# Tuning a minibinder against a Wphvirus ssDNA binding protein

The surface this binder covers is a stretch of β-strands and their adjoining loops, rich in aspartate and glutamate, with a tryptophan and several valines among the charges. It belongs to the single-stranded DNA (ssDNA) binding protein from Wphvirus. The binder, an 82-residue minibinder, meets it mainly with a helix, its third strand and nearby loops. Every structure and binding outcome here comes from computation, and none has been measured.

Target sequence: MLQIVDNENNEGTLTITDAGDRLKFKVSDNNTDEQYSIKLGYKKLKKLSDKLTAFLNADESDIEDGTSIIIEKKTKFLEVEISYVDLGFVVGTMDGSRQGDWEVLTVQHHHIESIVKEIDDKLISLEEDLLNV

Starting binder: MKIKVRFEIKKLEEGLYYVKAITEDGKLSFEDVIYSKLKLPGGADVVEKDTEIPVKPEYSKASIVILLRKALTKFIKLFKKQ

Backbone model:
């Protein structure tokens, strides 16, 4: 389990928990108990990890400020808004191709490092399970 | 330091809303059209609010847009049905 509190005001929390063959990402509002979560399996975890790792390894001149990494499922989405100072970590609902409600957490670069480690540890575990079958 | 921002929620039809947060100078904004279950005061079609958000000198334009989205999210929650 990984838990990250909002960088700007302590009013939100990102929680990453094991969910069997998936990893669960939850963004909560600590004041209203509103929360949104999404479970990602191997393919989407790999995509997310690859994109976040590319961001972490990129030179400042190679990063377009204001870009986003978006992972969409049928009824839910996860979005990471890219900035040099802080990043926005978003989980919310989908209705067709349109976003619904969401929660936004601000996180720092070192939090992204921790998130990638959590995802990569899960990917390793899932890959080991494949080899044992 | 603080910057002045304006929030807008406009009902387009039942369950569909245009939402915006924009800086006073109009140069930075976050806006979207979302599905949500909101109840605007007095059955109004539009709600607006002027406010300020704290920023730091090192924030990039994208960092400010992230803060606009985050502040807008808090504003929208004021009108969510229980």
């Amino acid at each position: 389990m990984l838990q990250i509190v909002d960088n700007e005001n302590n009013e939100g929390t990102l929680t990453i928990t094991d969910a069997g063959d998936r990893l669960k990402f939850k963004v909560s509002d600590n004041n209203t108990d509103e929360q949104y979560s999404i479970k990602l399996g191997y393919k989407k975890l790999k995509k997310l990890s690859d994109k976040l790792t590319a961001f972490l390894n990129a030179d400042e001149s190679d990063i377009e400020d204001g870009t986003s990494i978006i992972i969409e499922k049928k009824t839910k989405f996860l979005e990471v808004e890219i900035s040099y100072v802080d990043l926005g970590f978003v989980v919310g609902t989908m209705d067709g191709s349109r976003q619904g409600d969401w929660e936004v957490l601000t996180v720092q670069h070192h939090h992204i490092e921790s998130i990638v480690k959590e995802i990569d540890d899960k990917l390793i575990s899932l890959e080991e399970d494949l080899l044992n079958v | 330091m603080k910057i002045k921002v304006r929030f807008e929620i406009k009902k387009l039809e039942e369950g569909l809303y245009y939402v915006k947060a924009i800086t006073e100078d109009g140069k930075l904004s976050f806006e979207d059209v979302i599905y949500s279950k909101l109840k605007l005061p007095g059955g109004a079609d539009v709600v607006e609010k002027d406010t300020e958000i704290p920023v730091k000198p090192e924030y990039s334009k994208a960092s400010i847009v992230i803060l606009l989205r985050k502040a807008l999210t808090k504003f929208i929650k004021l009108f969510k049905k229980q």

Each variant makes one substitution in the binder and is compared with the parent sequence, meaning the best design up to that point.

Variant 1. What does V33E do on the binder's third strand? Prediction: computed binding stays about level, and the parent sequence is kept. Binder Val33 rests against target Arg98, and glutamate replaces that contact with a salt bridge to the same residue. The charge pairing may only just repay the lost packing and the cost of drawing a carboxylate partly out of water.

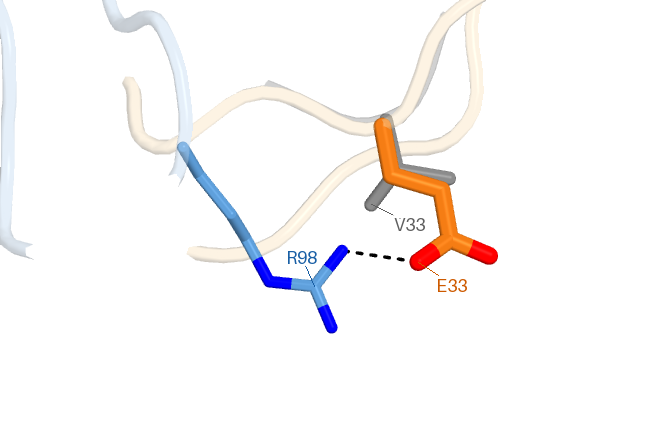
V33E beside target Arg98, with the old side chain in gray, the new one in orange and target residues in blue. The close-ups each come from a single predicted structure, whose polar contacts are dashed; the text goes by what most predictions agree on, which may be fewer bonds.

Variant 2. How does the binder's helix respond to I66Y? Prediction: the modelled interface deteriorates sharply. Binder Ile66 lies against target Glu81, Leu87 and Gly88, whereas the tyrosine variant cannot be placed on the target with confidence. There are no reliable new contacts to read, but a long aromatic side chain plausibly fits this spot less well than compact isoleucine.

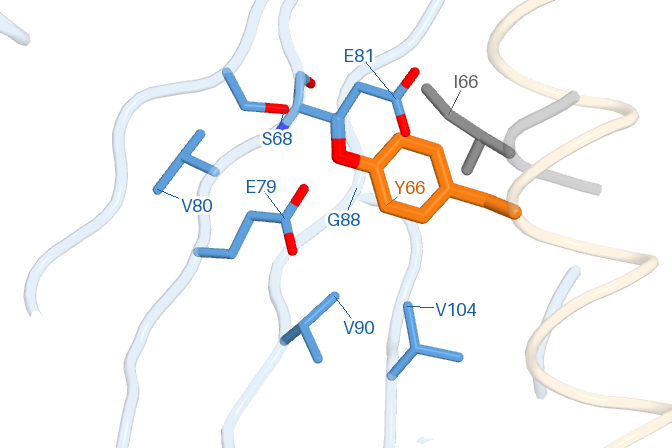
I66Y with target residues including Glu79, Glu81, Gly88 and Val90.

Variant 3. What about R69M, a turn further along the helix? Prediction: this variant scores far below the parent sequence. Binder Arg69 forms salt bridges with target Glu79 and Glu81, hydrogen bonds to Gln99, and presses against Glu81, Val90, Trp102 and Val104. Methionine offers a flexible, greasy chain without the charged tip, and no dependable binding arrangement emerges. The loss of the polar network is a likely cause.

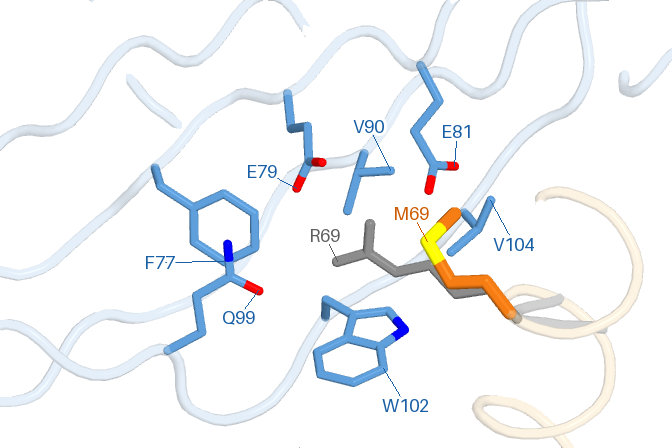
R69M laid onto the parent's pose, with target Glu79, Glu81, Val90, Gln99 and Trp102.

Variant 4. How does R69L fare at the same position? Prediction: computed binding goes down steeply. Leucine is shorter than arginine, branched and uncharged, so it cannot pair with target Glu79 and Glu81 or hydrogen bond to Gln99. The binder's placement again becomes uncertain, suggesting that hydrophobic character alone is not enough here.

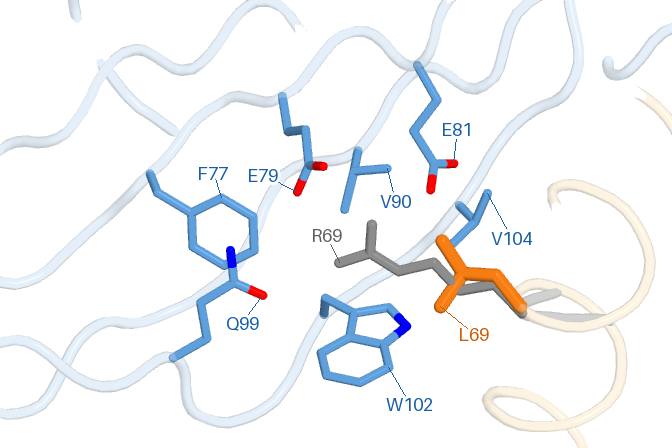
R69L overlaid on the parent's pose, among target Glu79, Glu81, Val90, Trp102 and Val104.

Variant 5. What follows from D32S in the third strand? Prediction: the substitution is predicted to boost binding, and it joins the parent sequence. Binder Asp32 only grazes target Gln99 and Trp102, and serine just brushes Trp102. Elsewhere, binder Arg69 stops packing against target Glu81 but keeps the salt bridge. These contacts do not explain the gain, though removing a negative charge may ease repulsion from such an acidic target.

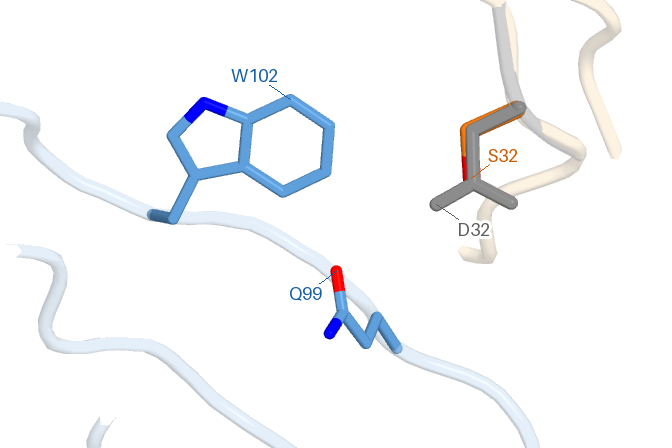
D32S near target Gln99 and Trp102.

Variant 6. What is the effect of K77H, toward the end of the helix? Prediction: the modelled interaction gets much weaker. Binder Lys77 makes salt bridges to target Asp29 and Glu103 while lying along Glu34 and Glu103. Histidine keeps the packing and hydrogen bonds to Glu103, but the salt bridges go, as does the backbone hydrogen bond between binder Tyr35 and target Gln99. Shorter and mostly neutral, histidine is probably a poor partner for this cluster of acids.

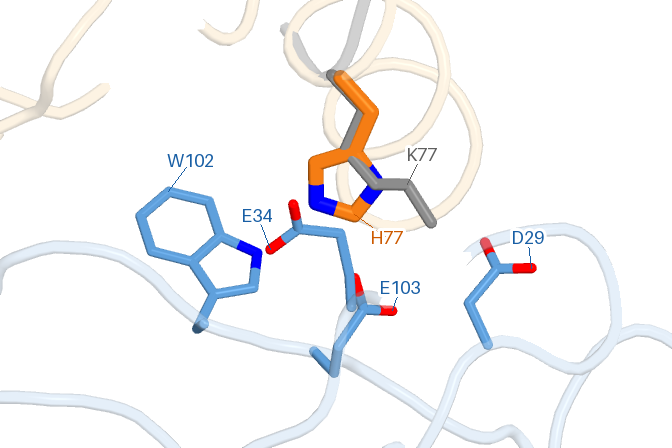
K77H with target Asp29, Glu34, Trp102 and Glu103.

Variant 7. Where does R69K leave the design? Prediction: it scores below the parent sequence, so arginine stays. Lysine preserves the salt bridges to target Glu79 and Glu81 and the contact with Trp102, but gives up the hydrogen bond to Gln99 and the packing against Val90 and Val104. Together with the methionine and leucine variants, this suggests that positive charge does much of the work, while arginine's longer reach and flat guanidinium group add a closer fit.

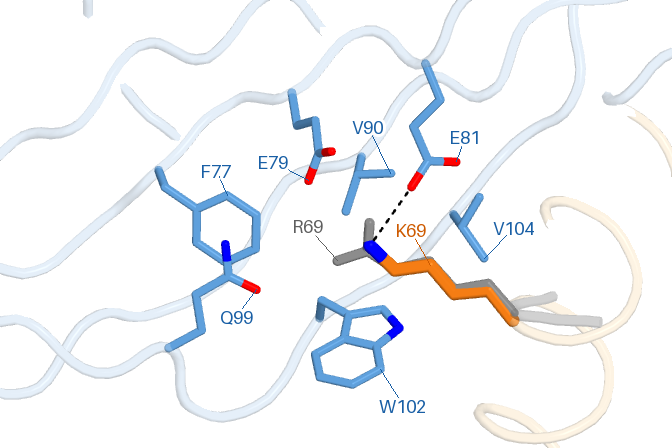
R69K among target Glu79, Glu81, Val90, Gln99, Trp102 and Val104.

Variant 8. What happens with A62G, at the start of the helix? Prediction: computed binding goes up, and Gly62 is carried forward. Binder Ala62 touches target Asp65 and Ser83, and its backbone hydrogen bonds to Asp65. Glycine keeps only the backbone bond. Meanwhile binder Thr73 gains contact with target Val104, and binder Ser60 loses its hydrogen bond to target Ser83. Glycine usually costs a helix some stability, but here dropping the methyl group may let the helix settle more comfortably on the target.

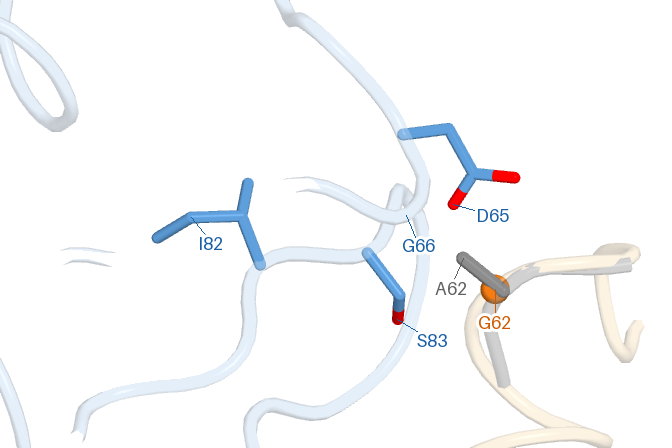
A62G beside target Asp65, Gly66, Ile82 and Ser83.

Variant 9. How does the third strand take Y35F? Prediction: the modelled interaction is essentially unchanged, and tyrosine remains. Binder Tyr35 sits against target Asp95 and Arg98, and its backbone pairs with that of Gln99. Phenylalanine loses the Arg98 contact but retains the rest, so the hydroxyl appears to contribute little.

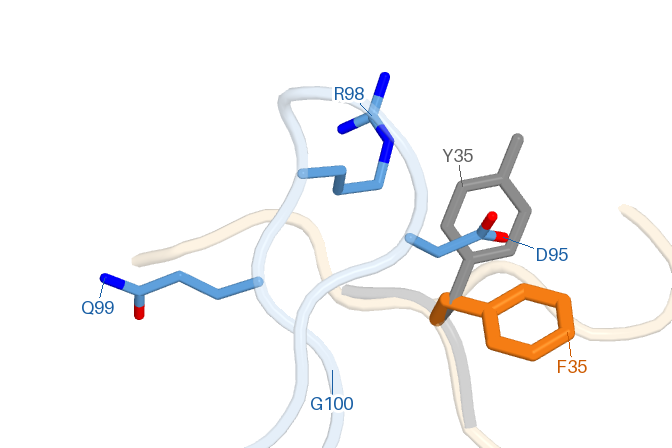
Y35F with target Asp95, Arg98, Gln99 and Gly100.

Variant 10. What comes of Y17H, on the binder's second strand? Prediction: the variant scores on a par with the parent sequence and is not adopted. Neither side chain makes lasting contact with the target. A backbone hydrogen bond from binder Val33 to target Arg98 disappears, along with the packing of binder Lys77 against target Glu103, at no evident cost.

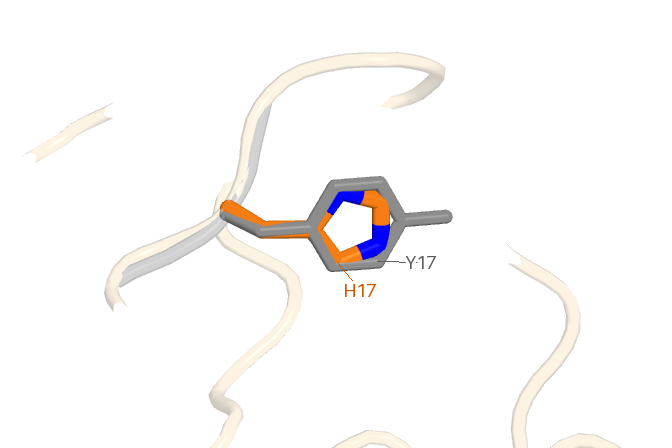
Y17H, with no target residue near enough to be drawn.

Variant 11. What does L67R do in the helix? Prediction: the modelled interface improves, and Arg67 enters the parent sequence. Binder Leu67 has no consistent partner on the target, while arginine lies against Glu8 and forms salt bridges with Glu8 and Asp86, both in target loops. Binder Ser63 also gains contact with target Val85 and a hydrogen bond to Asp86, and binder Lys70 pairs with target Glu8. The backbone bond from binder Val33 to target Arg98 is lost, but engaging these acidic loops with a long, positive side chain seems to outweigh that.

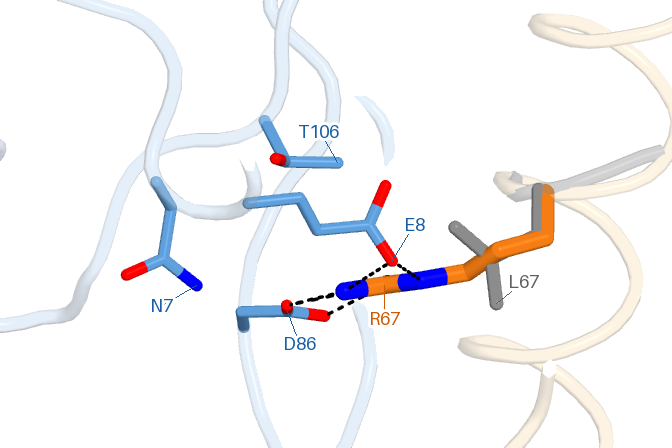
L67R with target Asn7, Glu8, Asp86 and Thr106.

Variant 12. How does V33E behave in the current parent sequence? Prediction: computed binding falls a long way. Binder Val33 still leans on target Arg98, but with glutamate there is now no trustworthy model of the complex. The same substitution was neutral before D32S, A62G and L67R were added, and the contacts do not reveal which of them, if any one alone, makes the difference. Tolerance in one background need not transfer to another.

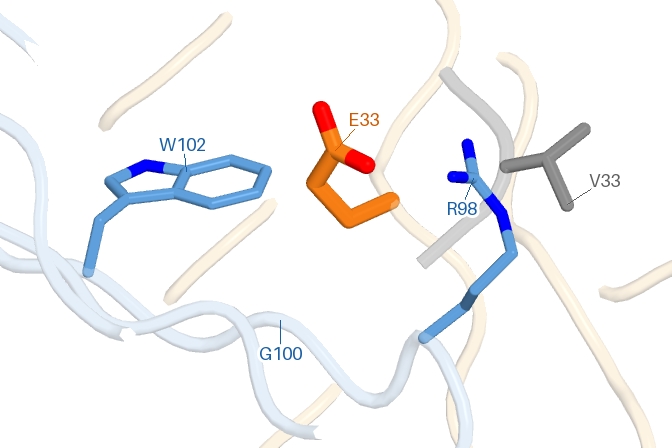
V33E near target Arg98, Gly100 and Trp102.

Variant 13. And how does I66Y behave in this background? Prediction: it is predicted to diminish binding greatly. This time the tyrosine can be placed. It keeps isoleucine's contacts with target Glu81, Leu87 and Gly88, reaches Asp86 and Thr106, and hydrogen bonds to Asp86. However, binder Ser63 and Arg67 lose their packing against target Val85 and Glu8 respectively, and binder Lys70 trades packing against target Thr106 for a hydrogen bond. The bulky ring may win its own contacts at the expense of the fit around it.

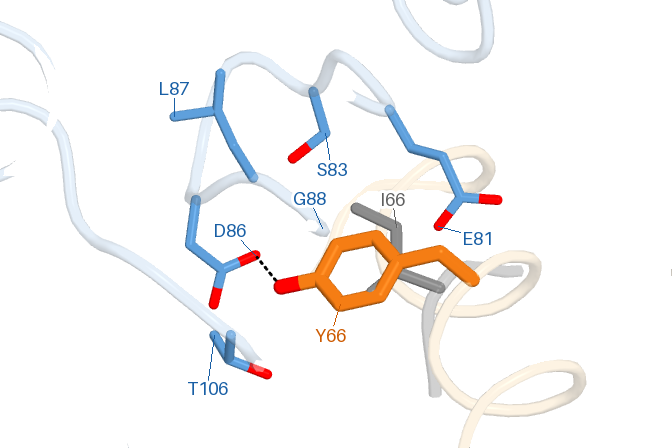
I66Y among target Glu81, Asp86, Leu87, Gly88 and Thr106.

Variant 14. What is the result of G62N? Prediction: the modelled interaction gets weaker. Asparagine retains glycine's backbone hydrogen bond to target Asp65, adds contact with Asp65 and Gly66, and bonds to the backbone of Ile82. Binder Lys70 gains a hydrogen bond to target Thr106, but binder Ser63 and Thr73 lose touch with target Val85 and Val104 respectively. A side chain here may nudge the helix away from those valines.

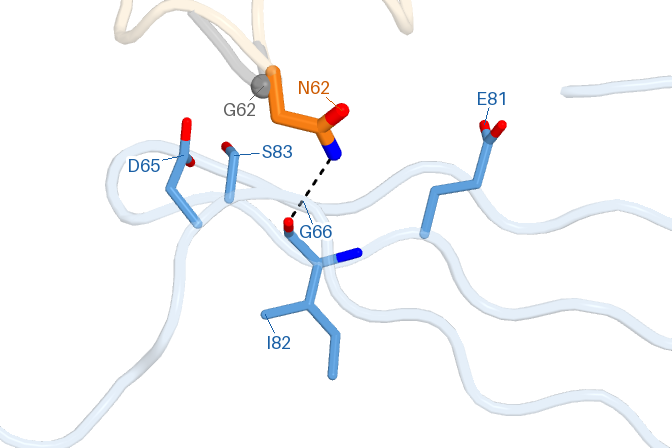
G62N beside target Asp65, Gly66, Ile82 and Ser83.

Variant 15. How does K80L play out in the loop after the helix? Prediction: the variant scores far below the parent sequence. Binder Lys80 nestles against target Glu34 and Asp101, forms salt bridges with them, and hydrogen bonds to Tyr36. With leucine, the binder finds no convincing position on the target. The charged amino group probably helps anchor this end of the interface.

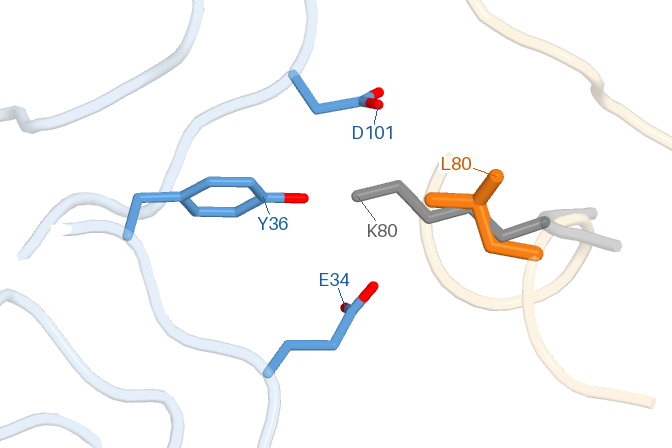
K80L superimposed on the parent's pose, with target Glu34, Tyr36 and Asp101.

Variant 16. What about E58L, in the loop before the helix? Prediction: computed binding holds roughly steady, and the parent sequence stands. Glutamate and leucine alike make only glancing contact with target Val85. Unlike D32S, this removal of a negative charge brings no predicted gain, so any benefit of that kind seems to depend on location.

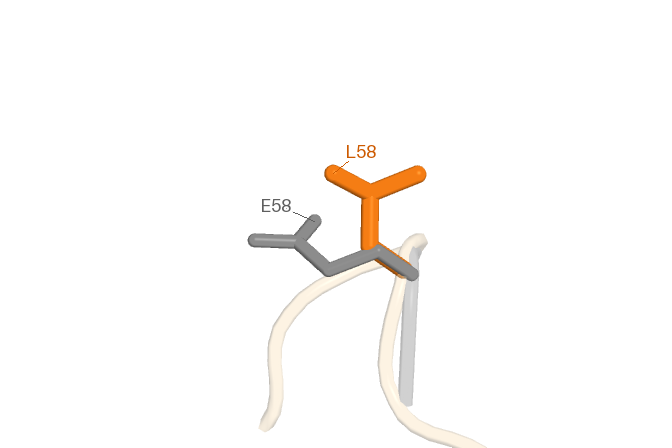
E58L, with no target residue close enough to appear.

Variant 17. What does G62L do at the start of the helix? Prediction: the modelled interface deteriorates severely. Leucine contacts target Asp65 and Ser83 but loses glycine's backbone hydrogen bond to Asp65. Binder Ser60 also loses its bond to that aspartate, and binder Ser63 and Thr73 come away from target Val85 and Val104. With alanine, asparagine and leucine all scoring below glycine, lack of room is the simplest inference.

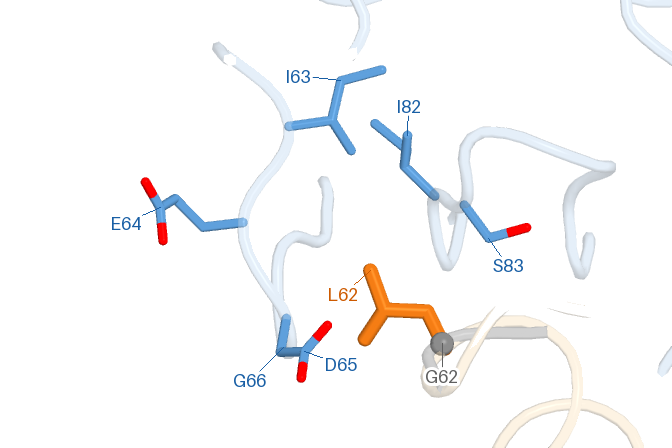
G62L with target residues including Asp65, Gly66, Ile82 and Ser83.

The best design overall is variant 11, which carries D32S, A62G and L67R. It scores far above the starting binder, and its interface is predicted with confidence.

Final binder: MKIKVRFEIKKLEEGLYYVKAITEDGKLSFESVIYSKLKLPGGADVVEKDTEIPVKPEYSKGSIVIRLRKALTKFIKLFKKQ

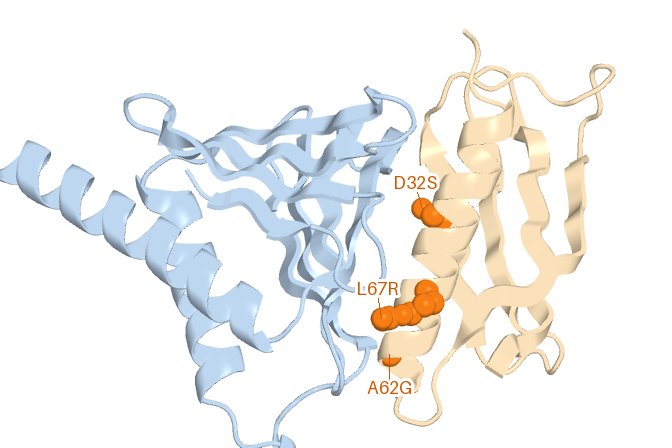
The final complex, with the target in pale blue, the binder in pale orange and the side chains that differ from the start as orange spheres.

What does this target want from a binder? Above all, the predictions favor long, positive side chains placed against its acidic groups. Binder position 69 does best with arginine, which pairs with target Glu79 and Glu81 while reaching Val90, Gln99 and Trp102. Arginine at binder position 67 engages target Glu8 and Asp86. Lysine suits binder position 77, facing target Asp29 and Glu103, and position 80, facing target Glu34 and Asp101. Binder Lys70 and Lys74 also form modelled salt bridges, and binder Phe30, Ile34 and Thr73 gather around target Trp102, though no variant tests these positions.

Between the charges, the predictions favor a close fit on the binder's side: glycine at 62, isoleucine over tyrosine at 66, serine over aspartate at 32, valine at 33, and either tyrosine or phenylalanine at 35. They argue against removing the positive charge at 69, 77 or 80, placing acids at 32 or 33 in the final design, and adding bulk at 62 or 66, where a larger side chain can gain contacts of its own while predicted binding falls.